Q: The target is a bacterial protein with a HicB-like antitoxin domain, and the binder is an antibody Fv.

Target, possibly just one domain: MKQFNLPIIIEQDKDGYFVSCPQLSGCYSQGESYEEAVENIKDAITLHLQDKIANKEELTDYKPVSISTVNIVLGK

Starting design: VH: EVQLQQSGAELVKPGASVKISCKASGYTFTDGEMNWVKQSRGKSLEWIGYITPRSGRANYNQRFKGKATLTVDKSSSTAYIQLNSLTSEDSAVYYCARHSYLYIGSFDYWGQGTSVTVSS VL: DIVMTQTTSSLSASLGDRVTISCRASQDIDKFLNWYQQKPDGTVKLLLYYTDKLQSGVPSRFSGSGSGTDYSLTISNLEPEDIATYYCQQSRKYRRTFGGGTKLEIK

Co-folded model of the target and the binder:
Amino acid sequence: MKQFNLPIIIEQDKDGYFVSCPQLSGCYSQGESYEEAVENIKDAITLHLQDKIANKEELTDYKPVSISTVNIVLGK
Amino acid sequence: EVQLQQSGAELVKPGASVKISCKASGYTFTDGEMNWVKQSRGKSLEWIGYITPRSGRANYNQRFKGKATLTVDKSSSTAYIQLNSLTSEDSAVYYCARHSYLYIGSFDYWGQGTSVTVSS
Amino acid sequence: DIVMTQTTSSLSASLGDRVTISCRASQDIDKFLNWYQQKPDGTVKLLLYYTDKLQSGVPSRFSGSGSGTDYSLTISNLEPEDIATYYCQQSRKYRRTFGGGTKLEIK
């Protein structure tokens, strides 16, 4: 049994939520609510990892990452 | 080997209801989302909504709220759309289409379409 | 909703030709753009997803490009089976929207 901890990026607008897993290429989900979008990205991550196993690809030891914003002021 | 088989054509009278089935095979039914798409004669494709078989929750395009009801039967791997209070504007071909998490939000497999004709 | 525009509704070409079908989004969709082929019998198939990724079983003469709001589908070396209507679709938002379609006819 192997446990994975993968980062996700959640974007929200007036129409709902868009979620990505940056450590898995092509791994995205969406949802009308935060909770639905998080459930969906878990399903998407699971399917991507299972697909890698089925294609005999090596599963990388996915380490935690930090995502931050920085303030940049241009001009005056 | 993924297949989506829809029920047959419907000829119905105004004011009636119709229920279209979409039977899925070749994949785990609860691992995706089932979408429904409308195409009126000579017009583009219009997204109706989706249902998540795992939870049974549906989300609708606002234009179809009150018109369409999406359901699933997990035991038979079948999704349904029911269209109520039919008018001539509901005459169209209706497709089910699978949402693919592996293919970046695309609809990777489609049913063959079900024609609904509403006639007076 | 994101409006998808295919300004060319119908297009005629000869066998062996190279054609390009355009699709424009009303806002940036970050390459979440898919292409579908609808045959005259109504059968719909995914051709390309995420702008330029080819679905399994689709011939390599189909290709896609674009970014931001402007996208295109290119079909090289047209064959008789390419008679169809081609739809773009954005999947940046769960409320998918489709272009109006471009009907390809072969002279």
């Amino acid at each position: 049994m192997k446990q994975f901890n993968l980062p996700i990026i959640i974007e929200q607008d007036k129409d709902g939520y868009f979620v990505s897993c940056p450590q898995l290429s092509g791994c995205y989900s969406q949802g009308e609510s935060y909770e639905e979008a998080v459930e969906n990205i878990k399903d998407a991550i699971t399917l991507h990892l299972q697909d890698k196993i089925a294609n005999k690809e090596e599963l990388t030891d996915y380490k935690p990452v930090s995502i931050s914003t920085v303030n940049i002021v241009l001009g005056k | 080997e993924v297949q989506l088989q829809q029920s047959g054509a419907e000829l119905v009278k105004p004011g009636a209801s119709v229920k279209i089935s979409c039977k899925a095979s070749g994949y785990t039914f609860t691992d995706g989302e089932m979408n429904w798409v409308k195409q009126s004669r000579g017009k583009s494709l219009e997204w109706i909504g989706y249902i998540t078989p795992r939870s049974g929750r549906a989300n609708y395009n606002q234009r179809f709220k009150g018109k369409a009801t999406l359901t699933v039967d997990k035991s038979s791997s079948t999704a349904y759309i029911q269209l109520n209070s039919l008018t001539s504007e509901d005459s169209a071909v209706y497709y089910c289409a699978r949402h693919s998490y592996l293919y970046i939000g695309s609809f990777d497999y489609w049913g063959q379409g079900t024609s609904v004709t509403v006639s007076s | 909703d994101i409006v998808m525009t295919q300004t060319t509704s119908s297009l005629s070409a000869s066998l062996g030709d190279r054609v390009t079908i355009s699709c424009r989004a009303s806002q940036d969709i970050d390459k979440f753009l898919n292409w579908y082929q609808q045959k005259p019998d109504g059968t719909v198939k995914l051709l390309l997803y995420y702008t330029d990724k080819l679905q399994s079983g689709v011939p390599s003469r189909f290709s896609g490009s674009g970014s931001g709001t402007d996208y295109s589908l290119t079909i090289s070396n047209l064959e008789p089976e390419d008679i169809a209507t081609y739809y773009c679709q954005q999947s940046r938002k769960y409320r998918r929207t489709f272009g109006g379609g471009t009907k390809l006819e072969i002279k």

What is the site like?

A: It spans strands and a helix, with acidic residues such as D15, E36 and D43 alongside packing surfaces at F18, Y28 and L47. All structures and binding changes here are computational predictions, not measurements. Numbering runs sequentially along each chain; binder residues are marked heavy or light, and the rest are the target's.

Q: Would the first trial, heavy Y50N/Y101N, help or hurt the interaction?

A: Hurt, by prediction. Heavy Y50 hydrogen-bonds to E36, while heavy Y101 in CDR-H3 lies against D43 and A44 and makes a backbone hydrogen bond to H48. With two asparagines, no reliable bound structure emerges. Lost aromatic bulk may be responsible, though the edits cannot be separated.

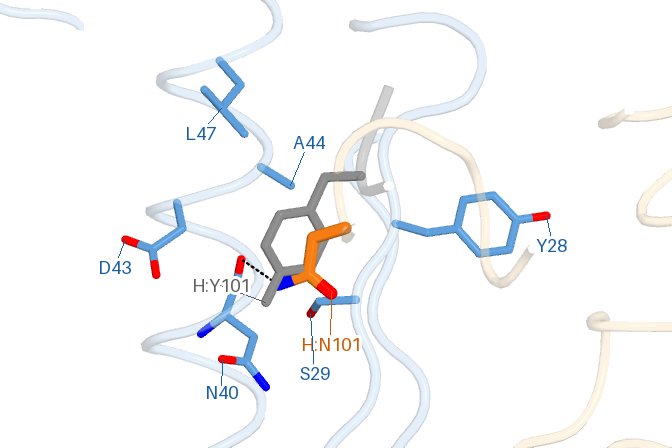
Heavy Y101N near D43, A44 and L47, with the old side chain gray, the new one orange and target residues blue. Only one of the repeated predictions is pictured each time, with dashes for its possible hydrogen bonds; the text follows the consensus of the predictions, so the two can differ.

Q: Where does heavy Y101R stand relative to the parent sequence, the best design so far?

A: Behind it in predicted binding, and its placement is uncertain. Although D43 is nearby, a flexible, charged arginine seems a poor substitute for a ring against this helix.

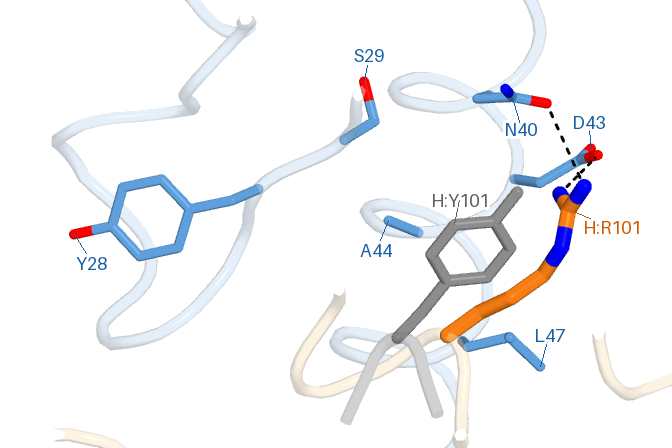
Heavy Y101R beside target D43, A44 and L47.

Q: Is light Y94W a gain, a loss or neutral for binding?

A: A predicted gain, and it is carried forward. In CDR-L3, tryptophan keeps tyrosine's packing against Q30, G31 and E32 and adds a hydrogen bond to the D15 backbone, plausibly because the larger indole spans both spots. Light R95 gains a salt bridge to D15 and heavy Y101 reaches S29, while light R92 loses its backbone hydrogen bond to Q30.

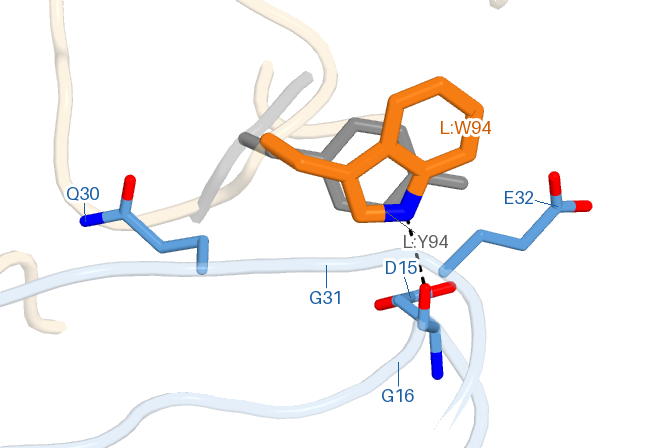
Light Y94W with target D15, Q30, G31 and E32.

Q: Should I expect heavy E33N/light W94Y to leave binding intact, or change it?

A: Expect it roughly intact, so the parent sequence stays. Either residue at heavy 33 only grazes N40. The tyrosine keeps the packing, but light 94 and light R95 lose their bonds to D15. New links may compensate: heavy Y50 to N40, and heavy R57 to E39.

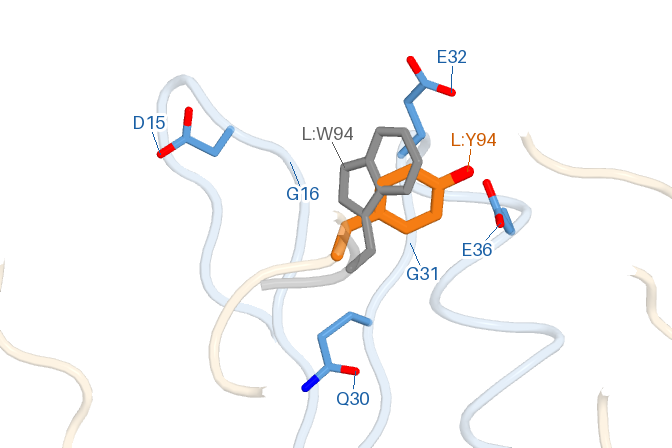
Light W94Y near target D15, Q30 and E32.

Q: Does light K93R/W94F leave binding unchanged?

A: No, predicted binding goes down. Light K93 forms salt bridges with D13 and D15; arginine keeps only the first, adding a backbone hydrogen bond to Q30. Phenylalanine still packs but has no donor for the D15 backbone. Looser anchoring at D15 may matter, though heavy-chain contacts also shift.

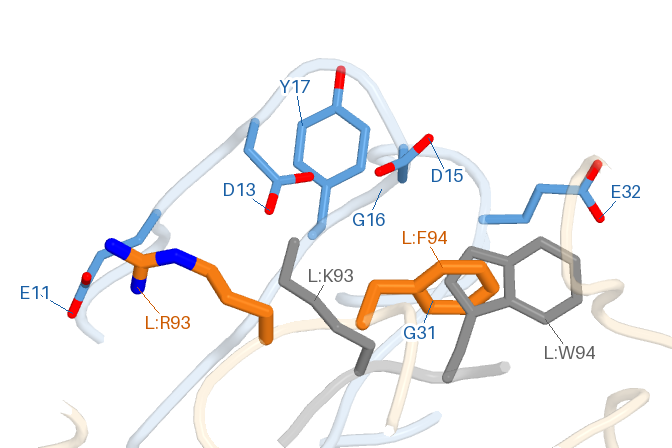
Light K93R/W94F beside target D13, D15 and E32.

Q: Would light W94S help or hurt?

A: Hurt badly, the prediction says, leaving no dependable bound arrangement. Serine can hydrogen-bond, but is probably too short to replace a ring covering Q30, G31 and E32.

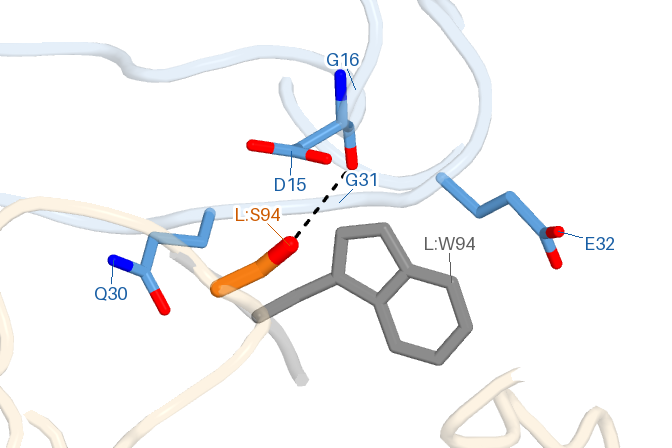
Light W94S with target Q30, G31 and E32.

Q: Where does heavy R54Y/light K93V stand against the parent sequence?

A: Behind it, as modelled. Heavy R54 pairs with D43, whereas tyrosine finds no lasting partner. Valine touches D15 but gives up lysine's bridges to D13 and D15, and light R95 loses its bridge too. New hydrogen bonds from light Q27 to K14 and D15 apparently cannot replace that charge pairing.

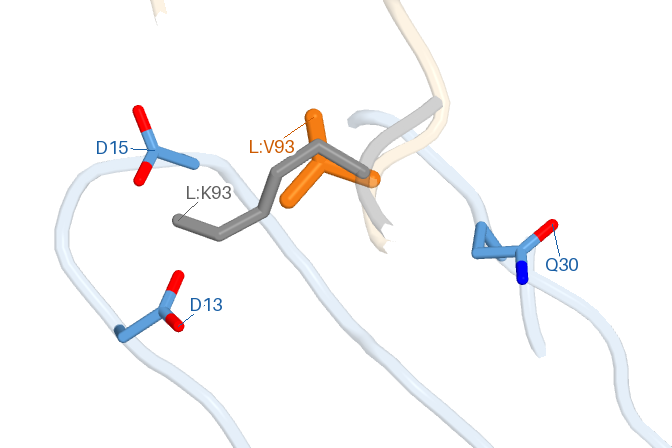
Light K93V near target D13, D15 and Q30.

Q: Label heavy Y101V/light R92V as gain, loss or neutral.

A: A large predicted loss. The edits remove a ring lying against S29, A44 and L47, and an arginine that pairs with E11 and rests on F18. Short valines presumably replace neither, but the complex is too uncertain to show their contacts.

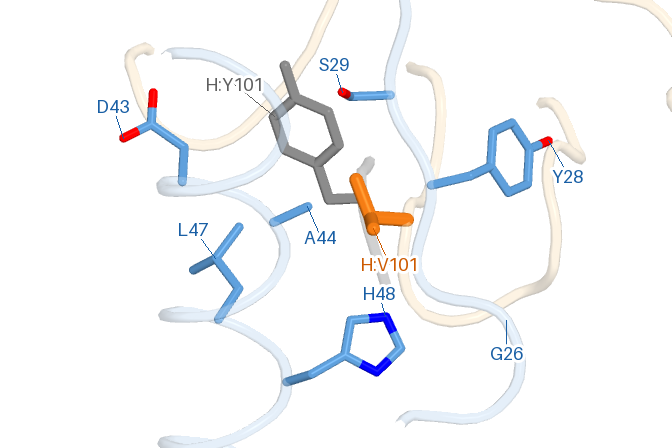
Heavy Y101V beside target S29, A44, L47 and H48.

Q: Should I expect heavy L102F/light W94F to preserve binding or change it?

A: Expect a change, much for the worse. At heavy 102, phenylalanine keeps leucine's contacts with H48 and D51 but loses L47. At light 94, the D15 hydrogen bond and Q30 packing disappear. Both patches thin out, so either edit could contribute.

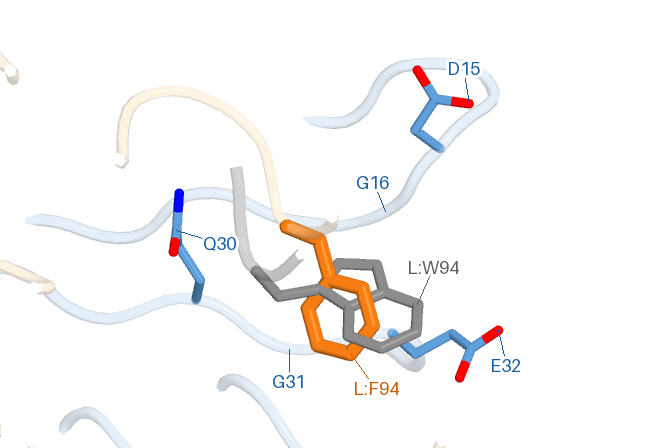
Light W94F with target D15, Q30 and G31.

Q: Is binding unchanged by heavy Y101F/light R92K?

A: No, computed binding falls. Phenylalanine retains tyrosine's contacts and adds N40 and D43. Lysine stays against F18 but lacks arginine's salt bridge to E11. Its shorter reach is a plausible cause, although the missing tyrosine hydroxyl could also count.

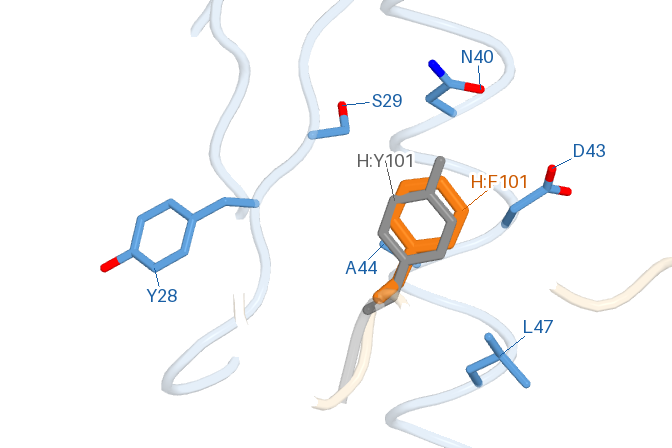
Heavy Y101F near target S29, N40, D43 and A44.

Q: Would heavy T52R/light Y50F help or hurt?

A: Help, by prediction, and both edits join the parent sequence. Heavy T52 in CDR-H2 has no stable contact, whereas arginine forms salt bridges with E39 and D43 and hydrogen-bonds to N40. Heavy Y50 also bonds to N40, though heavy E33 now sits near the like-charged D43. The light edit loses only a faint touch on Y28. A long cation reaching the acidic helix is the likelier explanation, but it is not tested alone.

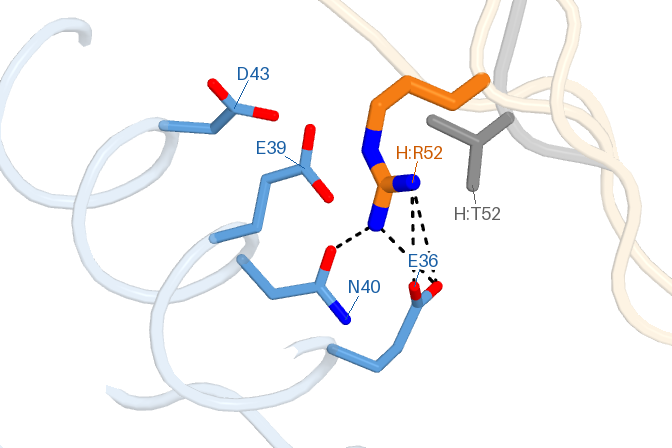
Heavy T52R with target E39, N40 and D43.

Q: Where does heavy N59R/light W94Y stand relative to that parent sequence?

A: Behind it in predicted binding. Heavy 59 trades a hydrogen bond to E36 for a salt bridge with E32, while tyrosine at light 94 keeps only Q30. Heavy R52 loses its E39 bridge and heavy Y50 its N40 bond, so the losses may outweigh the new pairing.

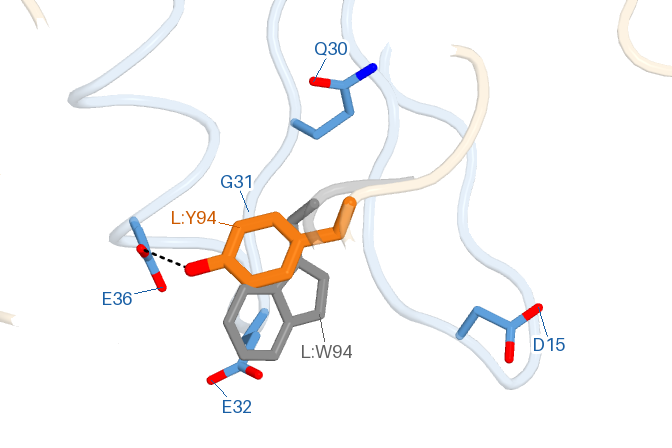
Light W94Y beside target Q30, G31 and E32.

Q: How would you label heavy Y50N/I104S: gain, loss or neutral?

A: A large computed loss, with no trustworthy placement on the target. Heavy Y50 bonds to E36 and N40, and heavy I104 rests against G26 and Y28. Smaller polar replacements probably sacrifice reach and hydrophobic packing, in unknown shares.

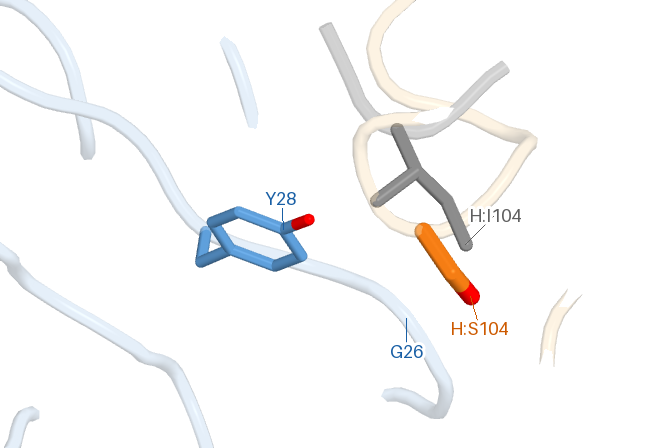
Heavy I104S near target G26 and Y28.

Q: Should I expect binding to stay intact with heavy E33A/light F32L?

A: Yes, it is predicted to stay about level, and neither edit is kept. Alanine removes the negative charge near D43, and leucine in CDR-L1 packs against F18 and Y28 as phenylalanine does. Both edits may matter little, or their effects may cancel.

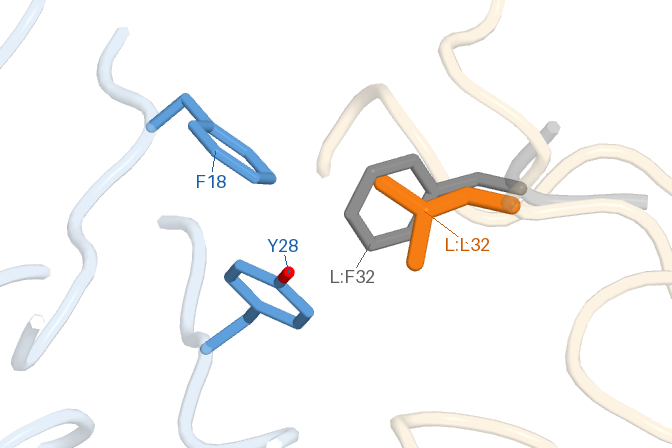
Light F32L with target F18 and Y28.

Q: Does heavy Y101W/L102F leave binding unchanged?

A: Yes, essentially unchanged as modelled, so the parent sequence stays. Tryptophan keeps S29, N40 and A44 and adds Q30, but loses L47 and the backbone bond to H48. Phenylalanine picks up L47 alongside H48 and D51, perhaps covering for its neighbour.

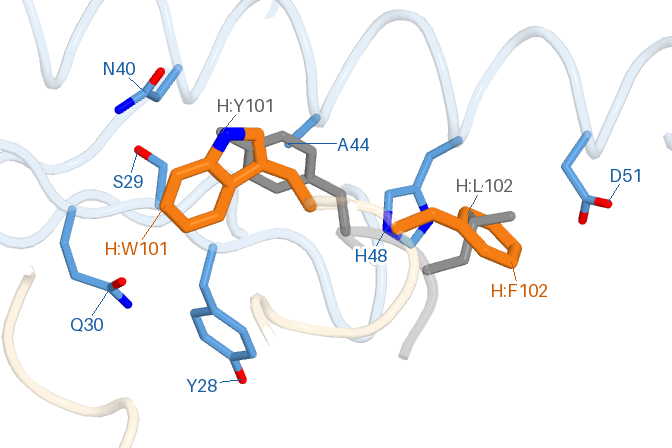
Heavy Y101W/L102F beside target S29, A44, H48 and D51.

Q: Would heavy D31M/R57Y help or hurt the interaction?

A: Help, according to the prediction, and both are carried forward. In CDR-H1, methionine extends aspartate's L47 contact to T46, plausibly suiting that surface better than a charge. At heavy 57, tyrosine exchanges arginine's E39 salt bridge for packing and a hydrogen bond with E36. Heavy N59 gains a bond to E32 and heavy E33 no longer crowds D43, though heavy R52 loses its E39 bridge. The credit cannot be divided between the edits.

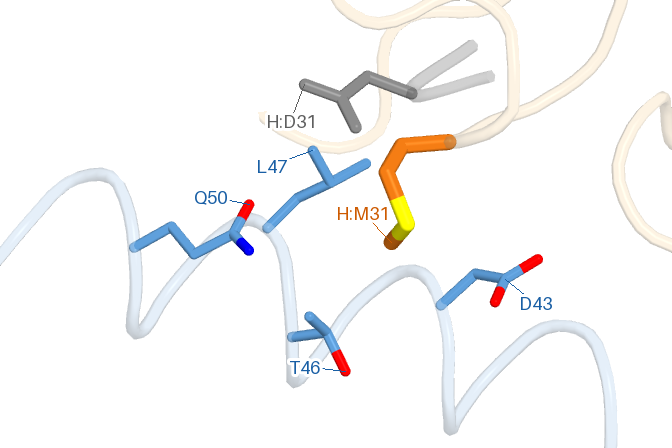
Heavy D31M near target T46 and L47.

Q: Where does heavy Y57R/light W94Y stand against the parent sequence now?

A: Far behind in predicted binding. Arginine returns to E39 and abandons E36, while tyrosine loses the D15 bond and G31 packing. Heavy Y50 loses its bond to N40 and heavy N59 its bond to E32, suggesting a wider disturbance of the CDR-H2 network.

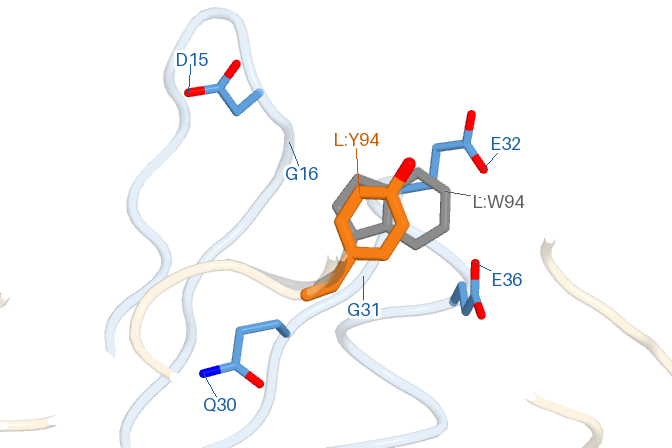
Light W94Y with target D15, G31, E32 and E36.

Q: Is heavy I104K a gain, a loss or neutral?

A: A large predicted loss, and no convincing complex emerges. Isoleucine offers a branched, nonpolar surface to G26 and Y28. Lysine probably brings a charge that is costly to bury there.

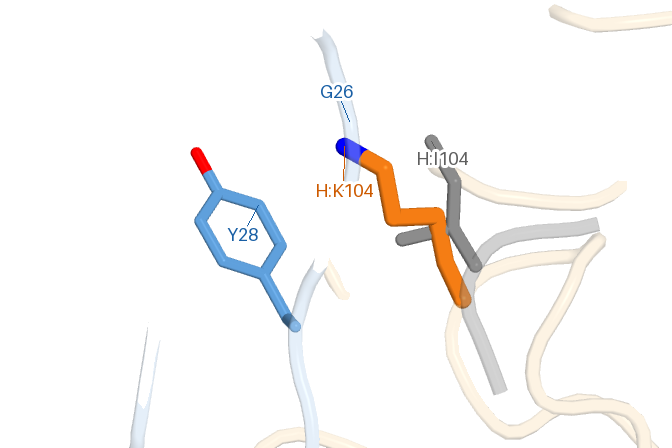
Heavy I104K beside target G26 and Y28.

Q: Which design comes out best overall?

A: The one carrying heavy D31M/T52R/R57Y and light Y50F/Y94W. Its predicted binding is far better than the starting design's, with moderate confidence in the modelled interface.

Its sequence: VH: EVQLQQSGAELVKPGASVKISCKASGYTFTMGEMNWVKQSRGKSLEWIGYIRPRSGYANYNQRFKGKATLTVDKSSSTAYIQLNSLTSEDSAVYYCARHSYLYIGSFDYWGQGTSVTVSS VL: DIVMTQTTSSLSASLGDRVTISCRASQDIDKFLNWYQQKPDGTVKLLLYFTDKLQSGVPSRFSGSGSGTDYSLTISNLEPEDIATYYCQQSRKWRRTFGGGTKLEIK

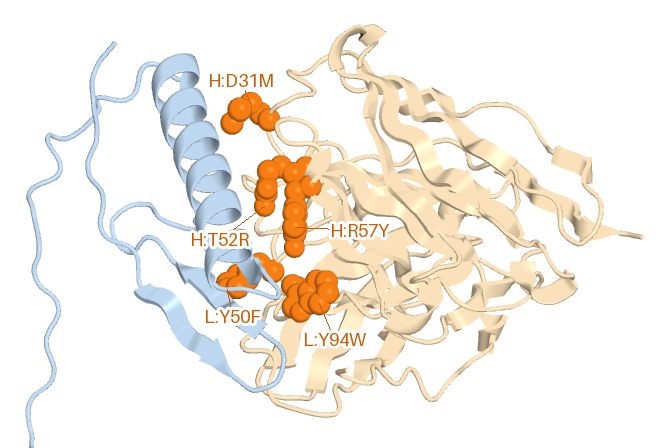
The whole final complex, with the target pale blue, the binder pale orange and side chains that differ from the start as orange spheres.

Q: What does this target want from a binder?

A: The predictions favor large packing residues flanked by partners for its acids. Light 94 does best with tryptophan, which covers Q30 to E32 and bonds to the D15 backbone; this is the only gain isolated to one edit. Heavy 101 favors an aromatic ring against the helix, with hydrophobic heavy 102 beside it, and heavy 104 favors isoleucine against G26 and Y28.

From paired edits, and so less certainly, the predictions favor light R92 and light K93 facing E11, D13 and D15, and arginines at heavy 52 and 54 near N40 and D43. They also favor tyrosines at heavy 50 and 57 and asparagine at heavy 59 around E36, plus methionine at heavy 31 against T46 and L47.

They disfavor shrinking the rings, stripping the salt bridges to the acidic strand, and putting charges at heavy 101 or 104. Even on this acidic target, positive charge appears useful only where it reaches a partner without displacing good packing.